# A nanobody against tRNA dihydrouridine synthase A

The starting design was a 117-residue nanobody that rested its CDR2 and CDR3 loops on two helical stretches and a loop of its target, tRNA dihydrouridine synthase A from Gammaproteobacteria. All structures and effects described here were computed, and none was confirmed by experiment.

Target sequence, possibly a single domain of the protein: MKKRKQVVEEMYPYIERQLSNGSYLGHISRHMIGLFQAMPGARQWRRYISENAHKKGAGIEVLETALAKIPSELDV

Starting binder: QVQLVESGGGLVQAGGSLRLSCAASGITFSSYSMAWYRQDPGKQRALVARIYRYGYTEYDDSVKGRFTISRDNAKNTVHLQMNSLKPEDTAVYYCNAYSIVRREDYWGQGTQVTVSS

Structure prediction before any mutation:
């Protein structure tokens, strides 16, 4: 069973493909805002993405930094 | 300290080719998307090509099919192969590494490309 953080990391190549085709991170990441609801760090995850995903040139490094705010999952 | 050092610019006849290189140090190179920008006198820098960490590429429409961006993470380099050069390609070309996370925009010193008719 995959942990939610691992699922996000596995999306990075897909996200970069979308960015290279003209999508921007804000459009992609808005579907991920609630992924960690009810977990410690969820508010920081949402806030960091909201503050940074709309910026010109934003890439997967925004998600990597936001993901670091979520503690390691023991079980899914 | 971060350094991006461009090379490979110069004077070339229209229809010719140049290969630009950028050597990066002081960063975890494989963690960055890398890009080439151009700057015309009196204008803002404009994207020419980008290569993402997973190898996907993006090109300005004016260079598609003529320019190819590539990266070598083992050597910490990014390249721009410029074929079928036109006088309109004349500009200063800059290597760029950008990180929203670090709130930093790293740039090389620029290399002049001049294409004569």
């Amino acid at each position: 069973m995959k942990k939610r953080k691992q699922v996000v990391e596995e999306m990075y190549p897909y996200i970069e493909r979308q960015l290279s085709n003209g999508s921007y991170l804000g459009h992609i990441s808005r579907h991920m805002i609630g992924l960690f609801q009810a977990m410690p760090g969820a508010r920081q995850w949402r806030r960091y993405i909201s503050e940074n995903a709309h910026k010109k040139g934003a890439g997967i490094e925004v998600l990597e930094t936001a993901l670091a705010k979520i503690p390691s999952e023991l079980d899914v | 300290q971060v350094q991006l050092v461009e090379s490979g610019g110069g004077l070339v006849q229209a229809g010719g080719s140049l290969r630009l290189s950028c050597a990066a140090s002081g960063i975890t190179f494989s963690s960055y998307s890398m890009a080439w920008y151009r700057q015309d006198p009196g204008k803002q820098r404009a994207l020419v090509a980008r290569i993402y960490r997973y190898g996907y590429t993006e090109y300005d429409d004016s260079v598609k099919g003529r320019f190819t961006i590539s990266r070598d993470n083992a050597k910490n380099t990014v390249h721009l192969q410029m074929n079928s050069l036109k006088p309109e390609d004349t500009a200063v070309y800059y290597c760029n590494a950008y990180s929203i996370v670090r709130r930093e925009d790293y740039w090389g010193q620029g290399t002049q490309v001049t294409v004569s008719s």

Numbering runs sequentially along each chain, without an antibody scheme. In CDR2, the binder's Tyr52, Tyr54 and Tyr56 covered the target's helical surface from Tyr12 to Ser20, while its Arg53 lay against the target's Ile60 and formed a salt bridge with Glu64. In CDR3, the binder's Tyr98 and Ile100 met the target loop at Lys55, Gly57 and Ala58, and its Val101 rested on the target's helical Glu61 and Val62. Each mutant was made from the running best, initially this design, and compared with it.

## Contacts across the three loops

The first mutant combined Y54H, Y56E and T57Q in CDR2. Tyr54 had packed against the target's Tyr12, Pro13, Glu16 and Ile60, with a backbone hydrogen bond to Glu16. Tyr56 had covered the target's Pro13, Glu16 and Arg17, and Thr57 had grazed its Ser20. Carrying these changes, the binder was predicted to attach much less firmly. It could not be placed reliably on the target, so its new contacts were unknown. A smaller ring and an acid near the target's Glu16 may both have been unfavourable.

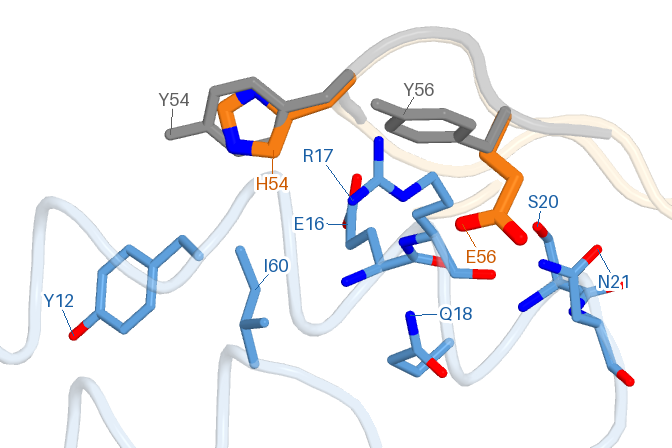
Y54H and Y56E overlaid on the starting pose near the target's Tyr12, Glu16, Arg17 and Ile60, with old side chains gray, new ones orange and target residues blue. In every panel, a dashed line is a polar contact in that particular model; the text goes by what most predictions agree on, which may be fewer bonds.

S33K and I100G came next. Ser33, in CDR1, had brushed the target's Glu16, and Ile100 had leaned on its Lys55 and Ala58. In this mutant, the modelled interaction was strongly disfavoured, and no dependable pose emerged. Glycine removes a side chain and loosens the backbone, but its effect could not be separated from that of the lysine.

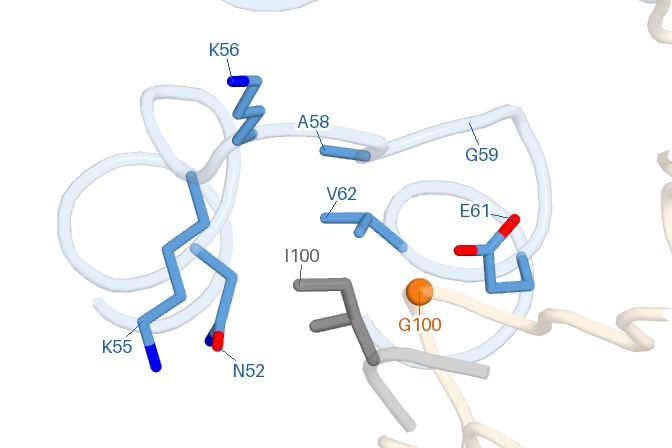
I100G overlaid on the starting pose beside the target's Lys55, Ala58 and Glu61.

I100G was then paired with R102L, removing the same packing on the target loop and replacing a CDR3 arginine that had no steady partner. The pair was a large predicted loss for binding. With the pose unresolved, neither change could be singled out.

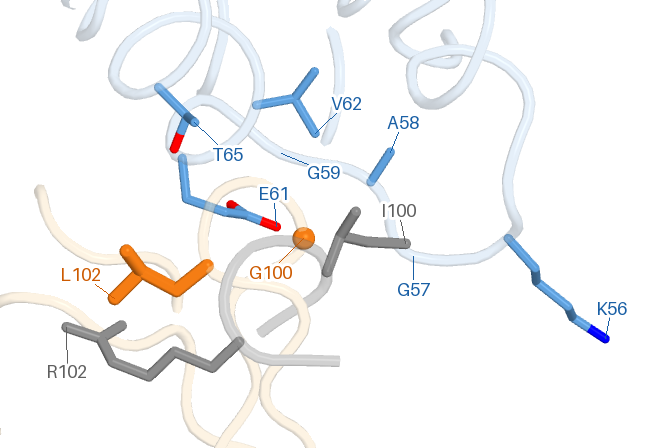
I100G and R102L overlaid on the starting pose near the target's Ala58, Glu61 and Thr65.

Y98E and S99H altered neighbouring CDR3 positions, where Tyr98 had lain against the target's Gly57 and Ser99 had just reached its Glu61. The computed result was a far looser binder than the running best, with no settled placement. An added acid may have suited this region poorly, given the target's Glu61 and Glu64.

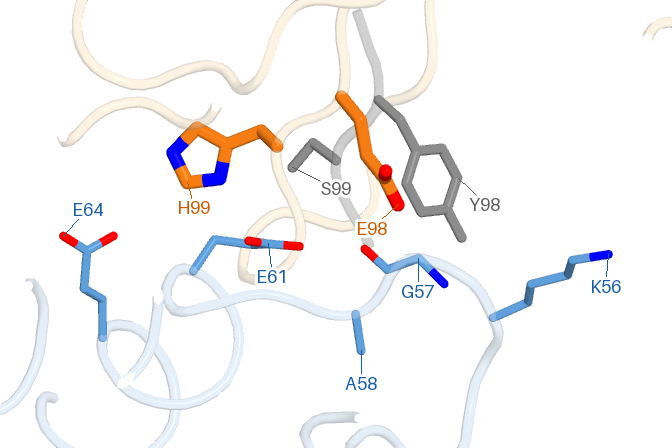
Y98E and S99H overlaid on the starting pose near the target's Gly57, Glu61 and Glu64.

Y52T, Y56D and E58L all fell in CDR2. Tyr52 had spanned the target's Glu16, Leu19 and Ser20, Tyr56 had covered the adjoining patch, and Glu58 had skimmed the target's Leu19 and Ser20. The changes were expected to weaken binding greatly, and the pose became uncertain. Threonine and aspartate were probably too short to cover the helix as the rings had.

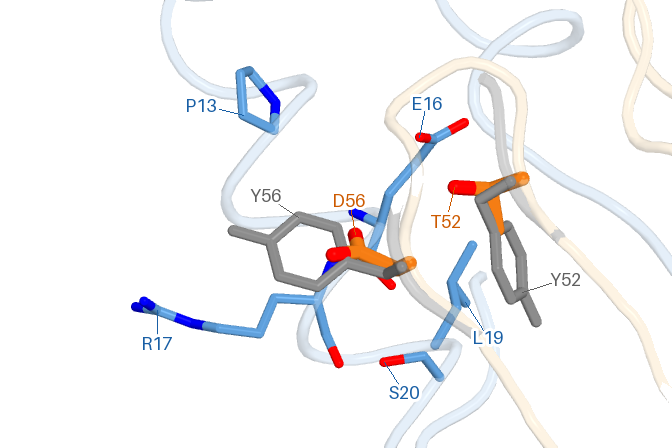
Y52T and Y56D overlaid on the starting pose against the target's Pro13, Glu16, Arg17, Leu19 and Ser20.

Y56V, Y98L and I100V put smaller nonpolar side chains at positions that had touched the target's helix around Pro13 and its loop from Lys55 to Ala58. With these changes, predicted binding went down sharply, and no trustworthy complex was obtained. Trimming both loops together may have left too little surface in contact.

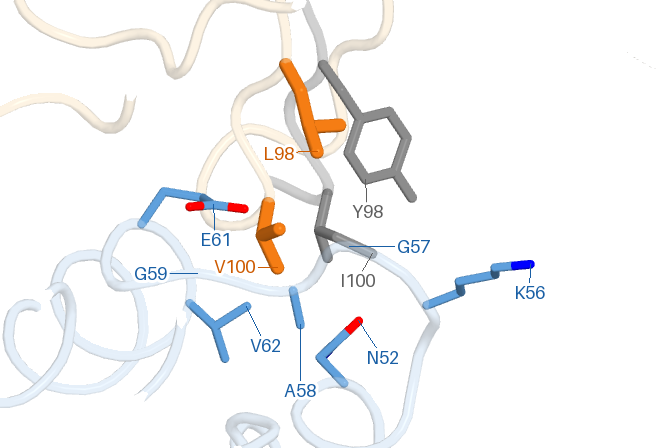
Y98L and I100V overlaid on the starting pose by the target's Gly57, Ala58 and Glu61.

## The CDR2 tyrosines and the helix beneath them

Y54S and Y56R replaced the rings that had shared the target's Pro13 and Glu16. Bearing both, the binder was predicted to hold on far less firmly, and its position was left undefined. Arginine might pair with the target's Glu16, but it would also lie near Arg17, and serine offers little packing surface.

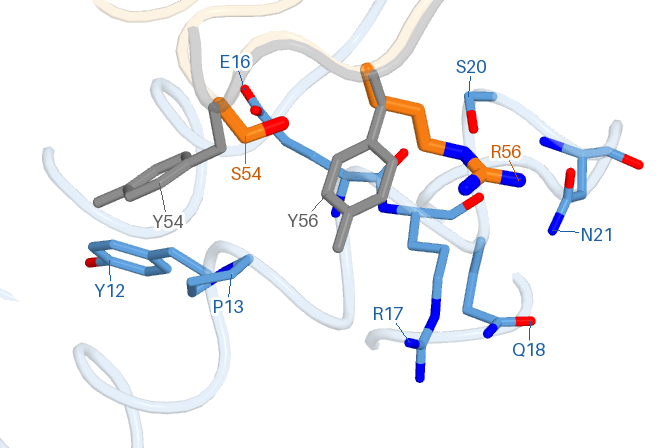
Y54S and Y56R overlaid on the starting pose near the target's Tyr12, Pro13, Glu16 and Arg17.

Y52W enlarged the ring lying over the target's Glu16, Leu19 and Ser20, while S99N altered the light touch on its Glu61. The modelled interaction was disfavoured, though less severely than in the preceding mutants. Again there was no reliable pose. Tryptophan may have preserved some aromatic packing while fitting less well than tyrosine.

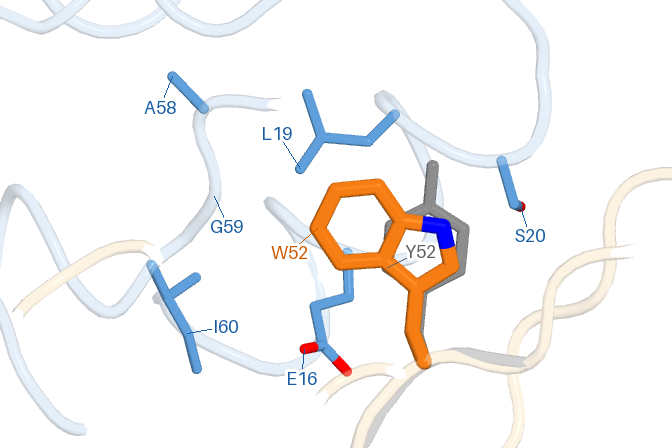
Y52W overlaid on the starting pose beside the target's Glu16, Leu19 and Ser20.

Y52H and Y56V shrank the tyrosines that had together covered the target helix from Pro13 to Ser20. This was a major computed loss for binding, and the binder found no clear seat. Reduced coverage of the helix was again a plausible cause.

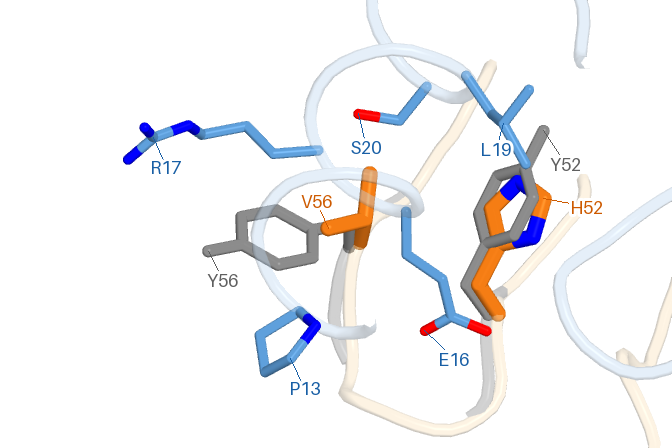
Y52H and Y56V overlaid on the starting pose along the target's Pro13, Glu16, Arg17 and Ser20.

Y54G removed the ring that had reached from the target's Tyr12 to Ile60, and V101I lengthened the side chain on its Glu61 and Val62. The mutant was predicted to be a much looser binder and could not be positioned with confidence. Losing a whole ring seemed the likelier cause, although the isoleucine was never tested alone.

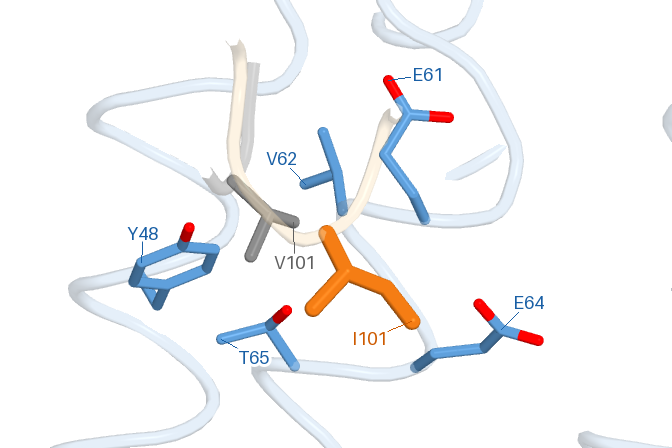
V101I overlaid on the starting pose near the target's Tyr48, Glu61, Val62 and Thr65.

Y54I, Y56E and Y98V replaced the tyrosines on the target's Pro13 and Glu16, along with the one on its Gly57. They were expected to weaken binding severely, and no credible pose resulted. Like the earlier substitutes at binder positions 54 and 56, these side chains lacked tyrosine's broad face, which may explain the recurring result.

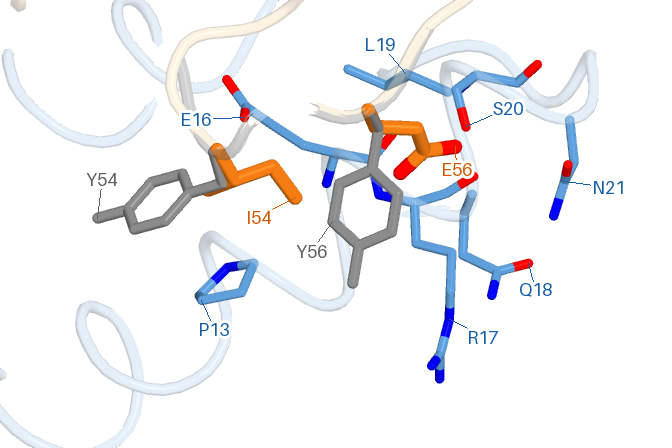
Y54I and Y56E overlaid on the starting pose near the target's Pro13, Glu16 and Arg17.

## CDR1 and CDR3 around the target loop and Glu61

S31R was combined with S33K and I100G. Ser31, in CDR1, had made no steady contact, Ser33 had brushed the target's Glu16, and Ile100 had rested on its Lys55 and Ala58. With these changes, predicted binding went up, and the mutant became the running best.

Lys33 donated a hydrogen bond to the backbone of the target's Gly57, Gly100 formed a backbone hydrogen bond with its Glu61, and Arg31 grazed its Glu64. Because S33K and I100G had fared badly without it, S31R made the difference in this background. Its faint contact hardly explained that, although positive charge near the target's glutamates may have helped.

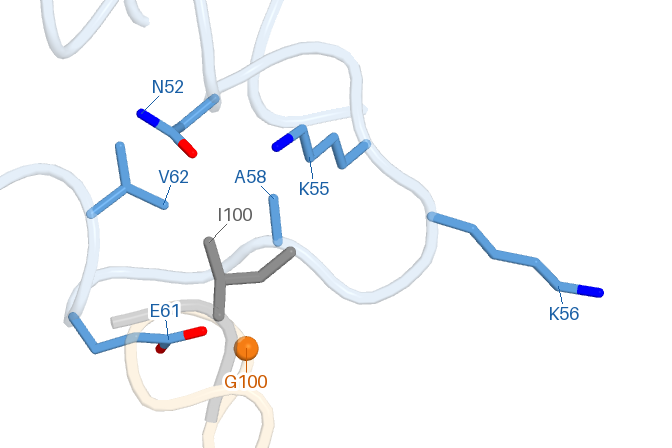
I100G beside the target's Lys55, Ala58, Glu61 and Val62.

Y98G and R102L were made on this new background, where Tyr98 still lay against the target's Gly57 and Arg102 had no stable partner. Carrying them, the binder was predicted to attach much more firmly, and it became the running best.

Gly98 made no lasting contact, while Leu102 packed against the target's Glu61, presumably along the nonpolar part of that side chain. Gly100 lost its hydrogen bond, but Val101 gained the target's Lys55 and Ala58, which Ile100 had originally covered. The glycines may have allowed CDR3 to settle differently. Neither change could take sole credit, and context evidently mattered, since R102L had earlier been part of a poor mutant.

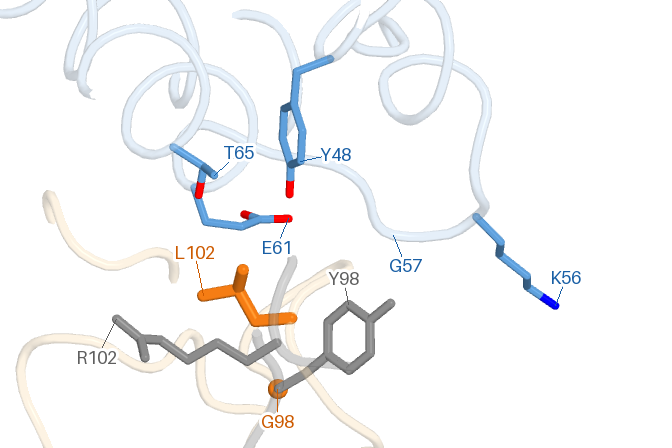
Y98G and R102L near the target's Tyr48, Gly57, Glu61 and Thr65.

K33S and L102R restored two starting residues, replacing the lysine bonded to the target's Gly57 and the leucine on its Glu61. The modelled interaction was heavily disfavoured. Neither Ser33 nor Arg102 held a steady contact, suggesting that the hydrogen bond, the leucine packing or both had been important.

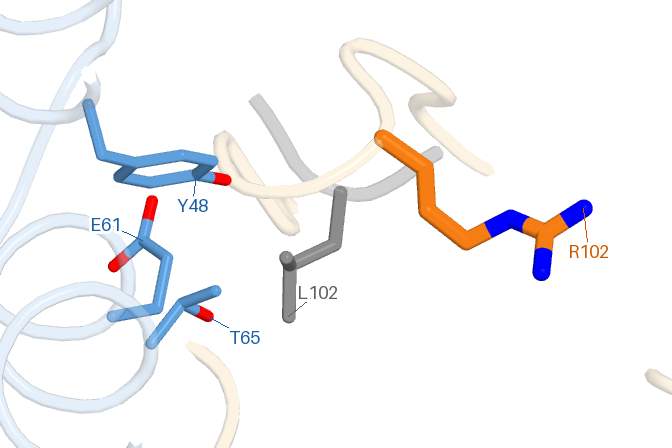
L102R near the target's Tyr48, Glu61 and Thr65.

## The rim of the interface

E58R reversed the charge of a CDR2 residue that now packed on the target's Ser20, and L102R again replaced the leucine on its Glu61. The pair was a large predicted loss for binding, with no dependable pose. L102R was common to this mutant and the previous one, which pointed to the leucine's value without isolating it.

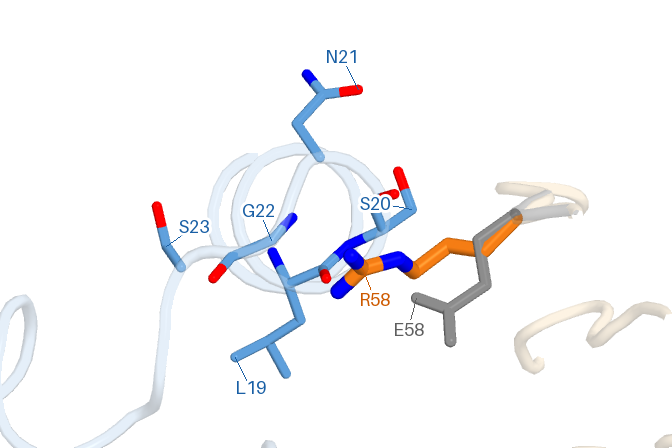
E58R overlaid on the running best's pose near the target's Leu19, Ser20 and Asn21.

R31T and S99D changed residues that had only lightly touched the target's Glu64 and Glu61, respectively. The computed result was a looser binder than the running best. Thr31 had no steady contact, Asp99 pressed against the target's like-charged Glu61, and Val101 lost its contact with the target's Val62. Charge repulsion was a likely contributor, as was the loss of Arg31.

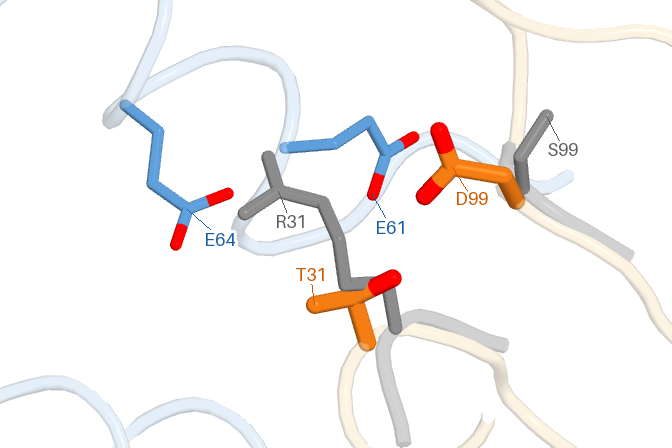
R31T and S99D beside the target's Glu61 and Glu64.

## The interface as a whole

The best design carried S31R, S33K, Y98G, I100G and R102L. It had a confidently modelled interface and was predicted to bind far better than the starting design.

Final binder: QVQLVESGGGLVQAGGSLRLSCAASGITFSRYKMAWYRQDPGKQRALVARIYRYGYTEYDDSVKGRFTISRDNAKNTVHLQMNSLKPEDTAVYYCNAGSGVLREDYWGQGTQVTVSS

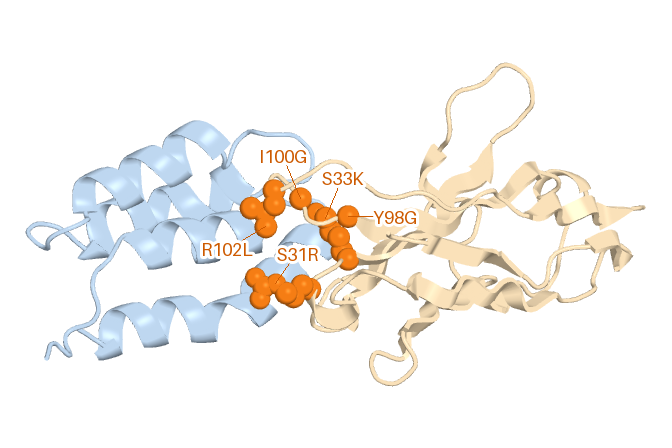
The final complex, with the target pale blue, the binder pale orange and side chains that differ from the start as orange spheres.

Against the target's surface from Tyr12 to Ser20, the predictions favoured broad aromatic side chains: tyrosines at binder positions 52, 54 and 56. Beside them, the binder's Glu58 rested on the target's Ser20, and its Arg53, never varied, kept the salt bridge to the target's Glu64. In CDR1, they favoured long, positive side chains, with Arg31 near the target's Glu64 and Lys33 reaching the backbone of its Gly57.

In CDR3, the favoured arrangement was glycine at positions 98 and 100 with nonpolar side chains at 101 and 102. Val101 packed on the target's Lys55, Ala58, Glu61 and Val62 and made a backbone hydrogen bond to Glu61, against which Leu102 also lay.

Since every mutant combined changes, these preferences apply to combinations. The predictions argued against replacing the CDR2 tyrosines, placing an acid beside the target's Glu61, returning position 102 to arginine, or introducing Gly100 without the accompanying CDR1 changes.